The target, a bacterial protein containing a limonene-1,2-epoxide hydrolase domain: MTTPIETINAFMAAVAVKDYDTALRYIAPTCEYDNVPMGKVVGPDGVRAVLQPFFAPTIANEFHILRSLADGPLVFLERLDRHQLESGWVELPVTGVFEVHDGLITLWRDYFDLNTIMSKWPMP

The starting binder, a nanobody: EVQLVESGGGLVQPGRSLTLSCAASGFDISEYTTGWYRQAPGKQRELVAAIYKDRTYYADSVKGRFTISRDNAKNSIYLQMNSLRPEDTALYYCAARNILFGYAYWGQGTQVTVSS

The two are predicted to dock like this:
Amino acid sequence: MTTPIETINAFMAAVAVKDYDTALRYIAPTCEYDNVPMGKVVGPDGVRAVLQPFFAPTIANEFHILRSLADGPLVFLERLDRHQLESGWVELPVTGVFEVHDGLITLWRDYFDLNTIMSKWPMP
Amino acid sequence: EVQLVESGGGLVQPGRSLTLSCAASGFDISEYTTGWYRQAPGKQRELVAAIYKDRTYYADSVKGRFTISRDNAKNSIYLQMNSLRPEDTALYYCAARNILFGYAYWGQGTQVTVSS
């Protein structure tokens, strides 16, 4: 039996290596992906439309879970996300709220500092 | 058609002020992260200031001297540049980016030259 945390870990591992075909299998059709400072999208196509261009300039991605708390389908993660760009590594502290039902992520809501992204991510 | 048009550049003496303007058409500027970039000869383009909703960012080199603002009714952003220095000499570009979906629009630039 796969726990909600195990589902999230498998999802994040696929994202880290930009394996979106594998990653999106964990995304429910109704999944709300909410990047709180920037906006929200729905479903696997929405998630791909955000992740693929965002990670395009990255050479490497690491999602370090610092703390976690799970209660049934609800999971809170405190993470340190690290992304290697040509300019160097960027570290982004993120707190995320997830819900997982039947092995599918139905909510992914991330809180983080937008100015870090605005100042350090290359322009497309 | 999407367009960003900068204006307000020119030649000024050190210590003086200029206001740059950027008028957007074909999209709603309030929906984007918008800002000013500059490129001096032989240097890479660098972010000077940006605004998104009620958040602003300034490069350390201009903090306290430059102020970015947005007028949604005019679909425009502005850069007030005070206490100008020779090192502020550059071609200044207005840009709008959709951080969520990873695309951007660029203006053609306006030249600012600070010299005696």

The site on the target is largely nonpolar. It takes in the stretch from N35 to V41, the helical residues A49, V50 and P53, a helix bearing L114, N115, I117, M118 and S119, and the tail from W121 to P124. The nanobody's CDR1 and CDR2 face the L114 helix, CDR3 reaches across the site, and framework residues Y37 and W106 meet the tail.

All structures and outcomes here are computed predictions, untested by experiment. Numbering runs sequentially along each chain, not by an antibody scheme. Every mutation is made in the binder and judged against the parent sequence, the best design up to that step.

The first step is A95M, at the base of CDR3, where alanine only grazes target M123. The predicted effect is strongly negative, and no reliable pose emerges. Methionine is much longer than alanine, and there may be no room for it between the nanobody's body and the target's tail.

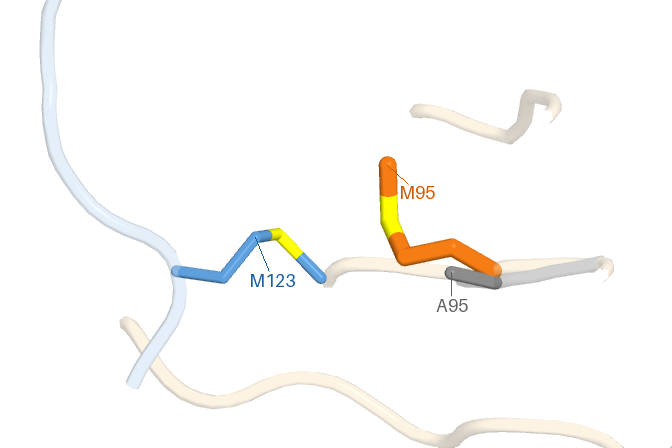
A95M is overlaid on the parent's pose near target M123, with the old side chain in gray, the new one in orange and the target in blue. These views use one predicted model apiece and draw its polar contacts as dashes; some don't hold up in repeat predictions, and the text doesn't count them.

G102I replaces a CDR3 glycine that lies in light contact with target P53 and P124. The variant scores far below the parent sequence and cannot be placed on the target with confidence. Isoleucine branches close to the backbone, so it may restrict a loop shape that glycine allows.

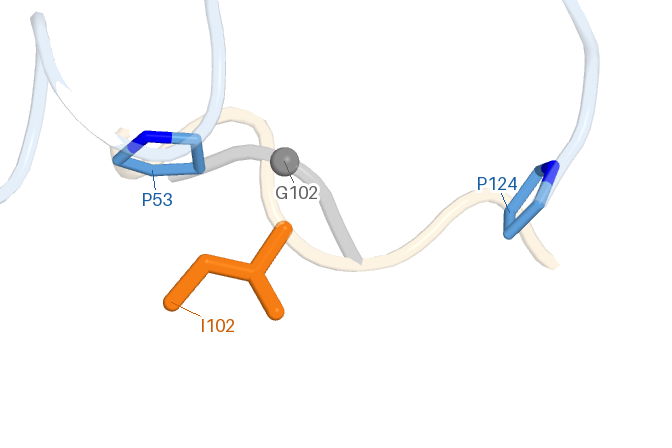
G102I is shown with target P53 and P124.

In CDR3, L100 rests against target M38, G39 and V50, and the next mutation is L100P. Its predicted effect is large and negative. Proline keeps those partners and adds target N35, but the pose shifts. Binder T33 and Y52 trade their packing on target M118 and L114 for M38, and binder Y37 leaves target M123. The rigid ring probably reshapes the loop at the expense of contacts elsewhere.

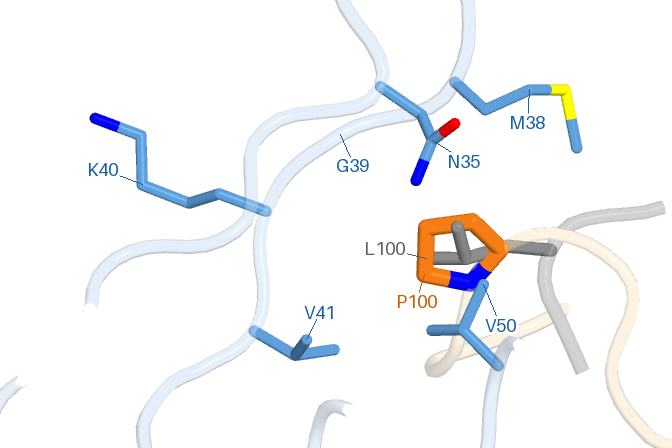
L100P is shown among target N35, M38, G39 and V50.

Y52W enlarges a CDR2 aromatic residue that lies against target L114. This design scores far below the parent sequence. With no dependable pose, the cause is uncertain, though the double ring of tryptophan may be too broad for the space beside the helix.

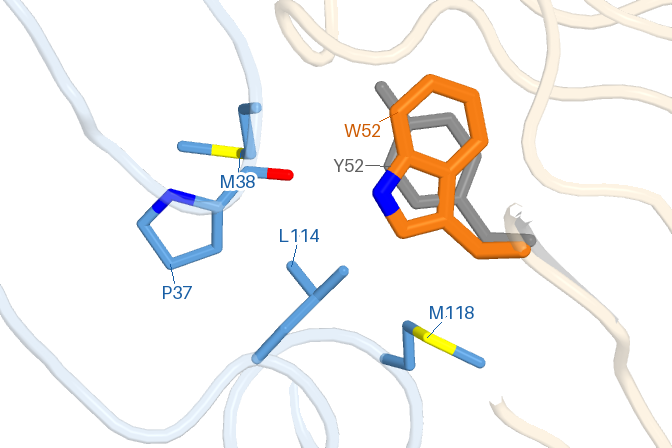
Y52W is overlaid on the parent's pose near target P37, M38, L114 and M118.

Y57F removes the hydroxyl from the CDR2 tyrosine that contacts target S119. The predicted effect is strongly negative, and the complex has no well-defined arrangement. A hydroxyl could suit this polar spot, but the tyrosine shows no hydrogen bond to the target, so the contacts do not explain so large a loss.

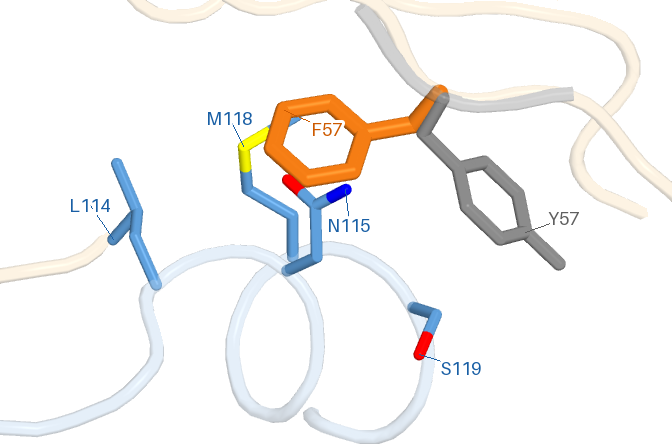
Y57F is overlaid on the parent's pose beside target L114, N115, M118 and S119.

L100T+G102E makes CDR3 more polar, changing both the leucine on target M38, G39 and V50 and the glycine near target P53 and P124. The pair scores far below the parent sequence. T100 only brushes target A49, P53 and F54, while E102 settles against P53. Neighboring contacts rearrange, with binder I99 losing target M118 and binder F101 exchanging target V41 for M38. Lost leucine packing and a charge on a nonpolar surface are both plausible causes, and this step cannot separate them.

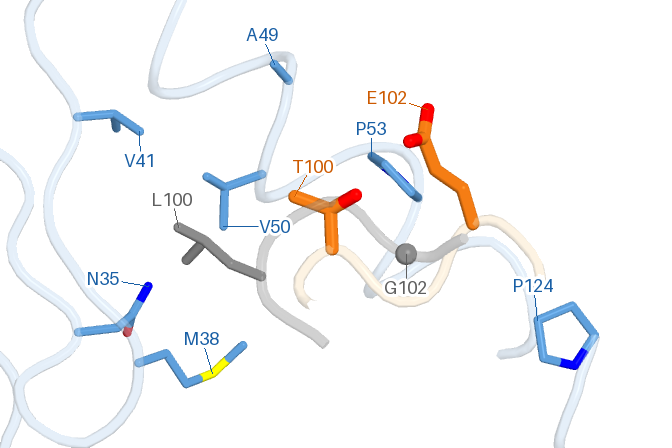
L100T+G102E is shown with target M38, A49, V50, P53 and P124.

F101W alters the CDR3 ring that covers target V41, A49 and V50. A large negative effect is predicted, with no trustworthy pose. This patch of small nonpolar side chains appears to accommodate phenylalanine more readily than a wider ring with a polar NH.

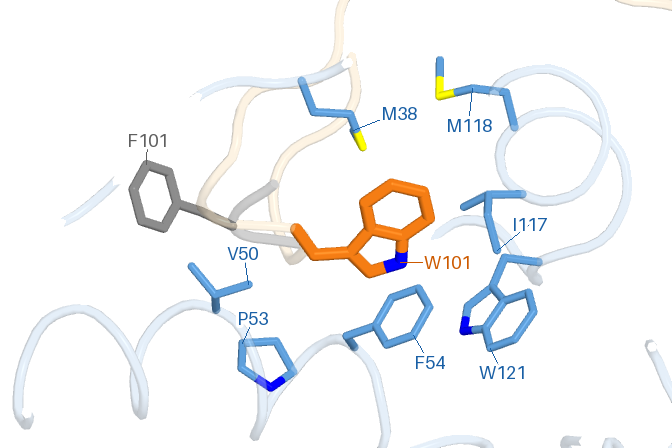
F101W is shown with target M38, V50, P53, F54 and W121.

L100I exchanges the leucine on target M38, G39 and V50 for its isomer. The result scores far below the parent sequence, and its placement is uncertain. Since size and hydrophobicity hardly change, shape is the likely issue: moving the branch toward the backbone may spoil both the fit and the loop conformation.

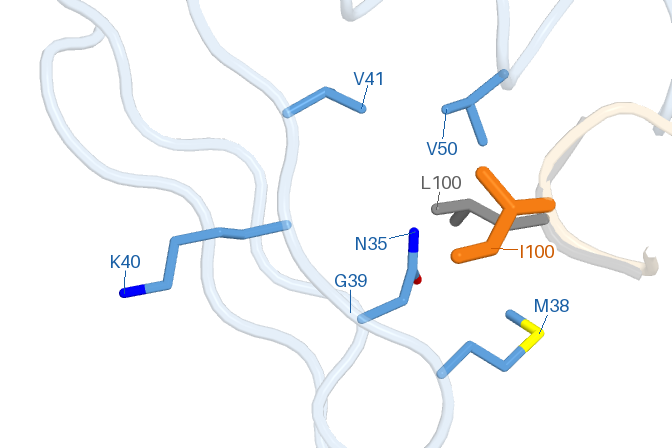
L100I is shown among target M38, G39, V41 and V50.

R55V puts a short nonpolar side chain in place of the CDR2 arginine that leans on target L114. The predicted effect is positive, and R55V enters the parent sequence. Valine makes only glancing contact with target N115 and M118, so added packing does not account for the gain. The benefit may come from removing a long, flexible, charged group from beside a hydrophobic helix face.

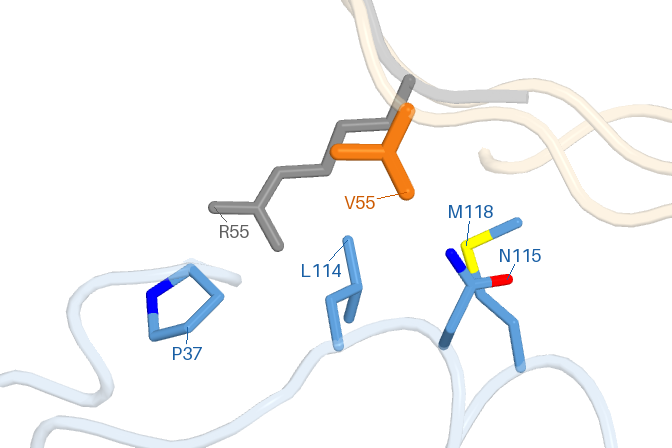
R55V is shown with target P37, L114, N115 and M118.

T33F+L100A enlarges the CDR1 threonine that touches target M118 and trims the leucine on target M38, G39 and V50. Together they score far below the parent sequence and give no reliable pose. Loss of leucine packing would agree with the earlier changes at position 100, but crowding by F33 could also contribute.

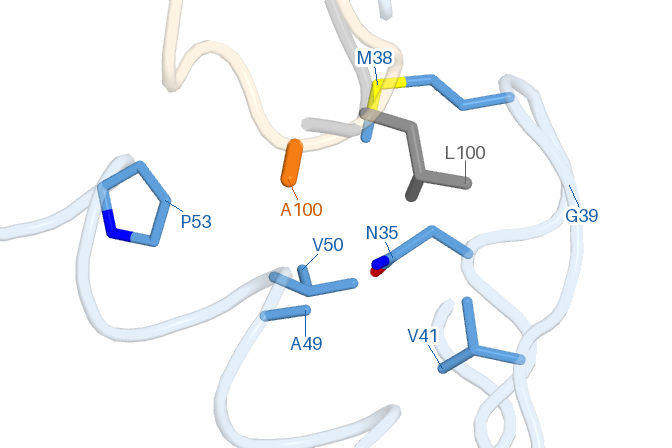
L100A is shown with target M38, G39, V41 and V50.

T33Q changes only the threonine on target M118. The variant scores above the parent sequence and replaces it, carrying T33Q+R55V. Glutamine keeps the packing against M118 and adds a hydrogen bond to its backbone. Binder Y52 and V55 also close onto M118, and binder R97 picks up a hydrogen bond to the backbone of target P122, a contact also seen in the starting design. The longer, unbranched side chain probably brings a polar group within reach of the helix while leaving room for its neighbors.

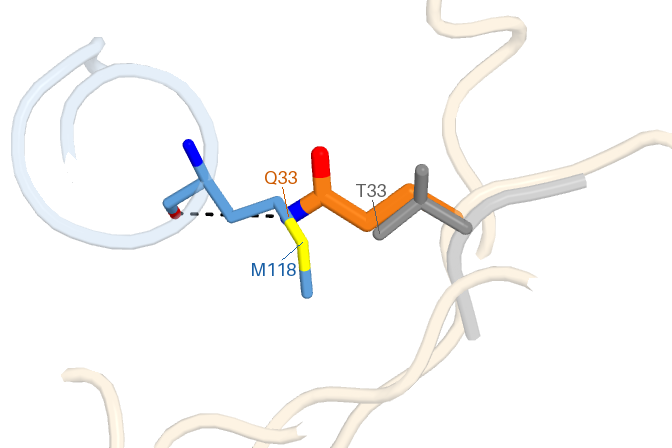
T33Q is shown beside target M118.

K53R swaps one positive residue for another at a CDR2 position with no lasting target contact. The predicted effect is neutral, and lysine stays. Arginine does form a hydrogen bond to the backbone of target P37, but such a bond may do little more than repay the cost of displacing water and ordering a long side chain.

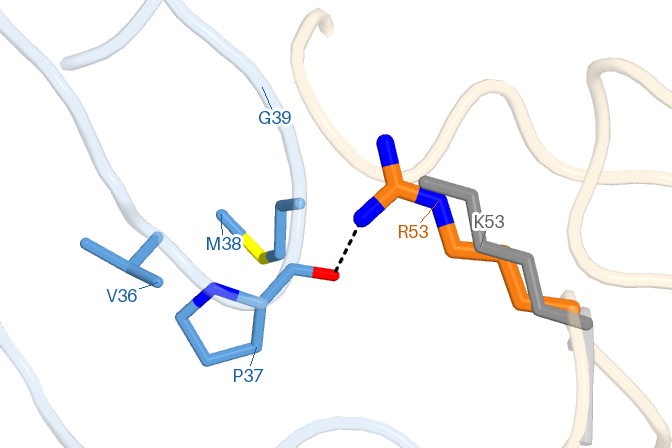
K53R is shown with target V36, P37, M38 and G39.

Y52E acts on a tyrosine that, in the current parent sequence, lies against target L114 and M118 and hydrogen bonds to the backbone of target M38. The predicted effect is strongly negative. Glutamate still reaches L114 and M118 but makes no bond to M38. Binder Q33 also loses its hydrogen bond to M118, and binder V55 parts from L114. A carboxylate is probably a poor substitute for a ring between two hydrophobic side chains.

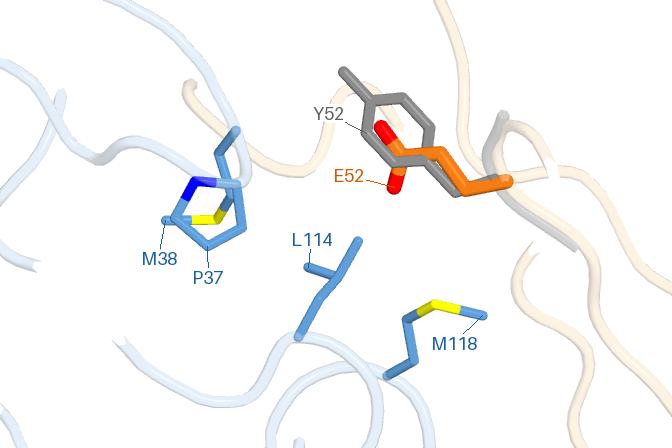
Y52E is shown with target P37, M38, L114 and M118.

Q33W replaces the glutamine that both touches target M118 and bonds to its backbone. It scores far below the parent sequence. Tryptophan contacts M118 without the hydrogen bond. Binder R97 gains packing there, but binder Y52 and V55 lose theirs, and V55 also leaves target L114. The bulky ring seems to push CDR2 off the helix.

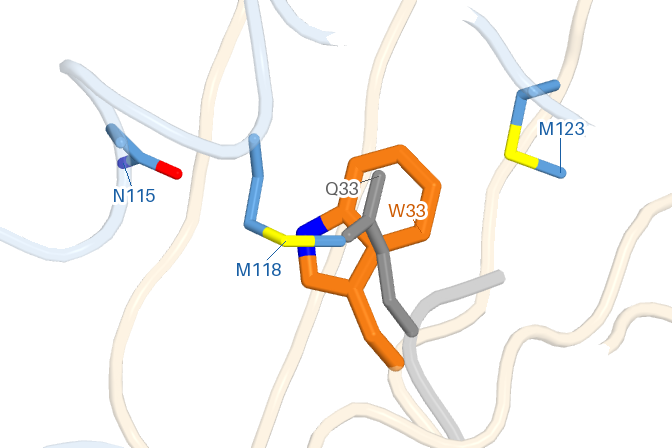
Q33W is shown with target N115, M118 and M123.

Y103N shrinks a CDR3 tyrosine that skims target P124. The design scores about level with the parent sequence, which is kept. Asparagine makes no persistent contact with the target, suggesting that the ring contributes little to this interface.

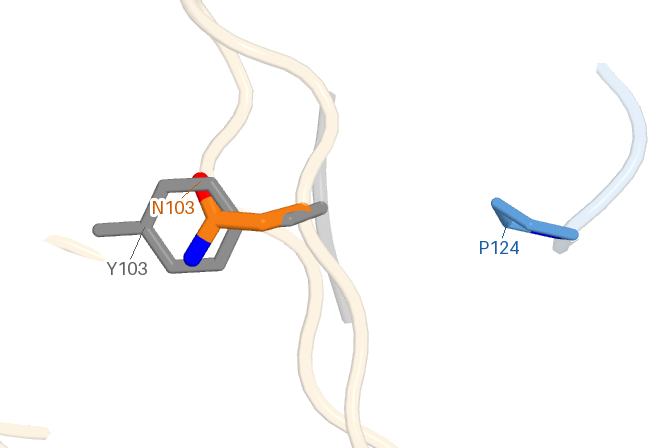
Y103N is shown beside target P124.

Y52F+T56I removes two hydroxyls from CDR2. Y52 contacts target L114 and M118 and bonds to the backbone of target M38, while T56 makes a backbone hydrogen bond to target N115. The predicted effect is positive, and both mutations join the parent sequence. F52 retains the packing on L114 and M118, I56 only grazes N115, and both hydrogen bonds disappear. Binder I99 moves from target L114 to I117. A less polar CDR2 may match this helix better, although neither mutation can be credited alone.

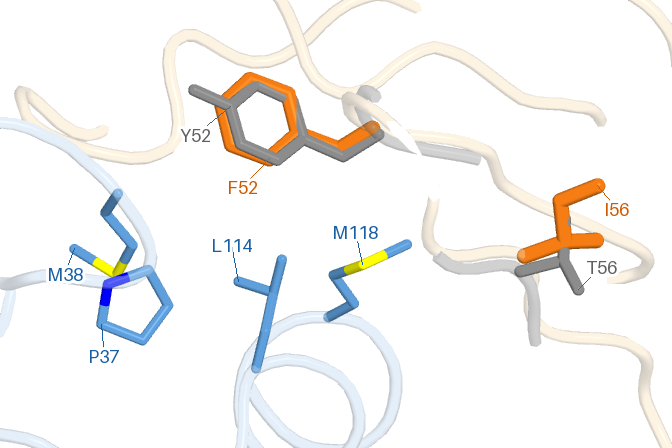
Y52F+T56I is shown with target P37, M38, L114 and M118.

Y32F+G102M changes a CDR1 tyrosine with no stable target contact and the CDR3 glycine near target P53 and P124. Essentially no change is predicted, and the pair is not carried forward. F32 stays clear of the target, whereas M102 nestles against target P53, F54 and W121. Binder I99 gains contact with target M118, but binder W106 loses a hydrogen bond to the backbone of target P124. These gains and losses may cancel. Being unbranched and uncharged may make methionine tolerable at position 102, though the sequence around it differs from that in the earlier steps there.

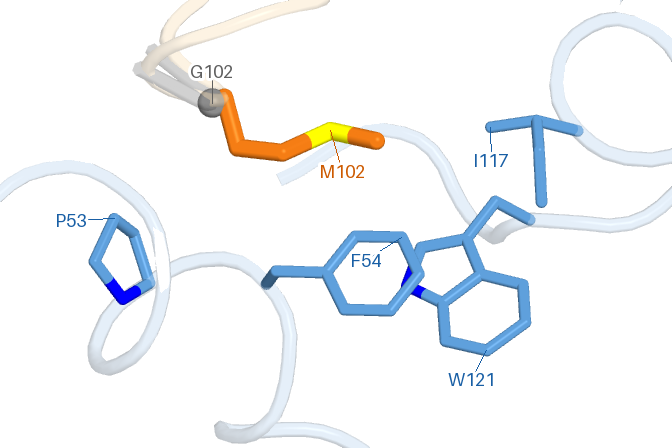
G102M is shown with target P53, F54, I117 and W121.

The best design overall is T33Q+Y52F+R55V+T56I, which scores far above the starting nanobody and has a confidently predicted interface. Its sequence is: EVQLVESGGGLVQPGRSLTLSCAASGFDISEYQTGWYRQAPGKQRELVAAIFKDVIYYADSVKGRFTISRDNAKNSIYLQMNSLRPEDTALYYCAARNILFGYAYWGQGTQVTVSS

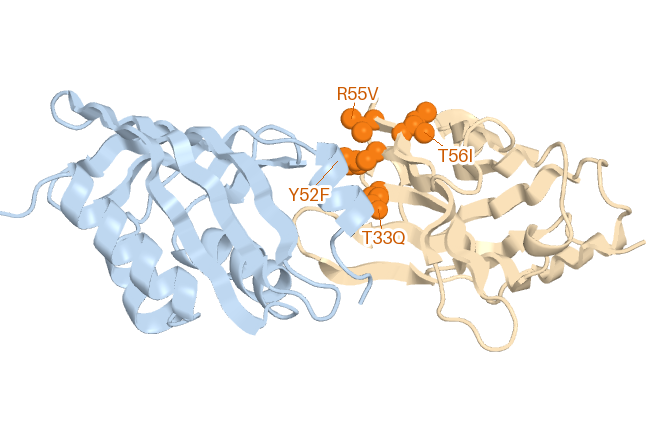
The final complex is shown with the target in pale blue, the binder in pale orange and the side chains of T33Q+Y52F+R55V+T56I as orange spheres.

The predictions favor a binder that covers this target's nonpolar surface with closely fitted side chains. In CDR3, that means leucine at 100 against target M38, G39 and V50, and phenylalanine at 101 against target V41, A49 and V50. Binder I99 bridges target M38 and I117, while binder R97 hydrogen bonds to the backbone of target M118, W121 and P122. Binder Y37, A104 and W106 hold the target's tail at M123 and P124. These five positions are never varied, so their roles are inferred from contacts alone.

Along the target's L114 to S119 helix, the favored binder has phenylalanine at 52 paired with isoleucine at 56, a small nonpolar valine at 55, tyrosine at 57 and glutamine at 33. That glutamine still lies against target M118 in the final model but no longer shows its hydrogen bond, so its fit may matter as much as its polarity.

The predictions disfavor tryptophan at binder positions 33, 52 and 101, methionine at 95, isoleucine at 102, a negative charge at 52, loss of the hydroxyl at 57, and every variant tried that replaces L100. Extra contacts from positions 53 and 102 bring no clear predicted benefit, so preserving the CDR3 fit and the packing around target M118 comes first.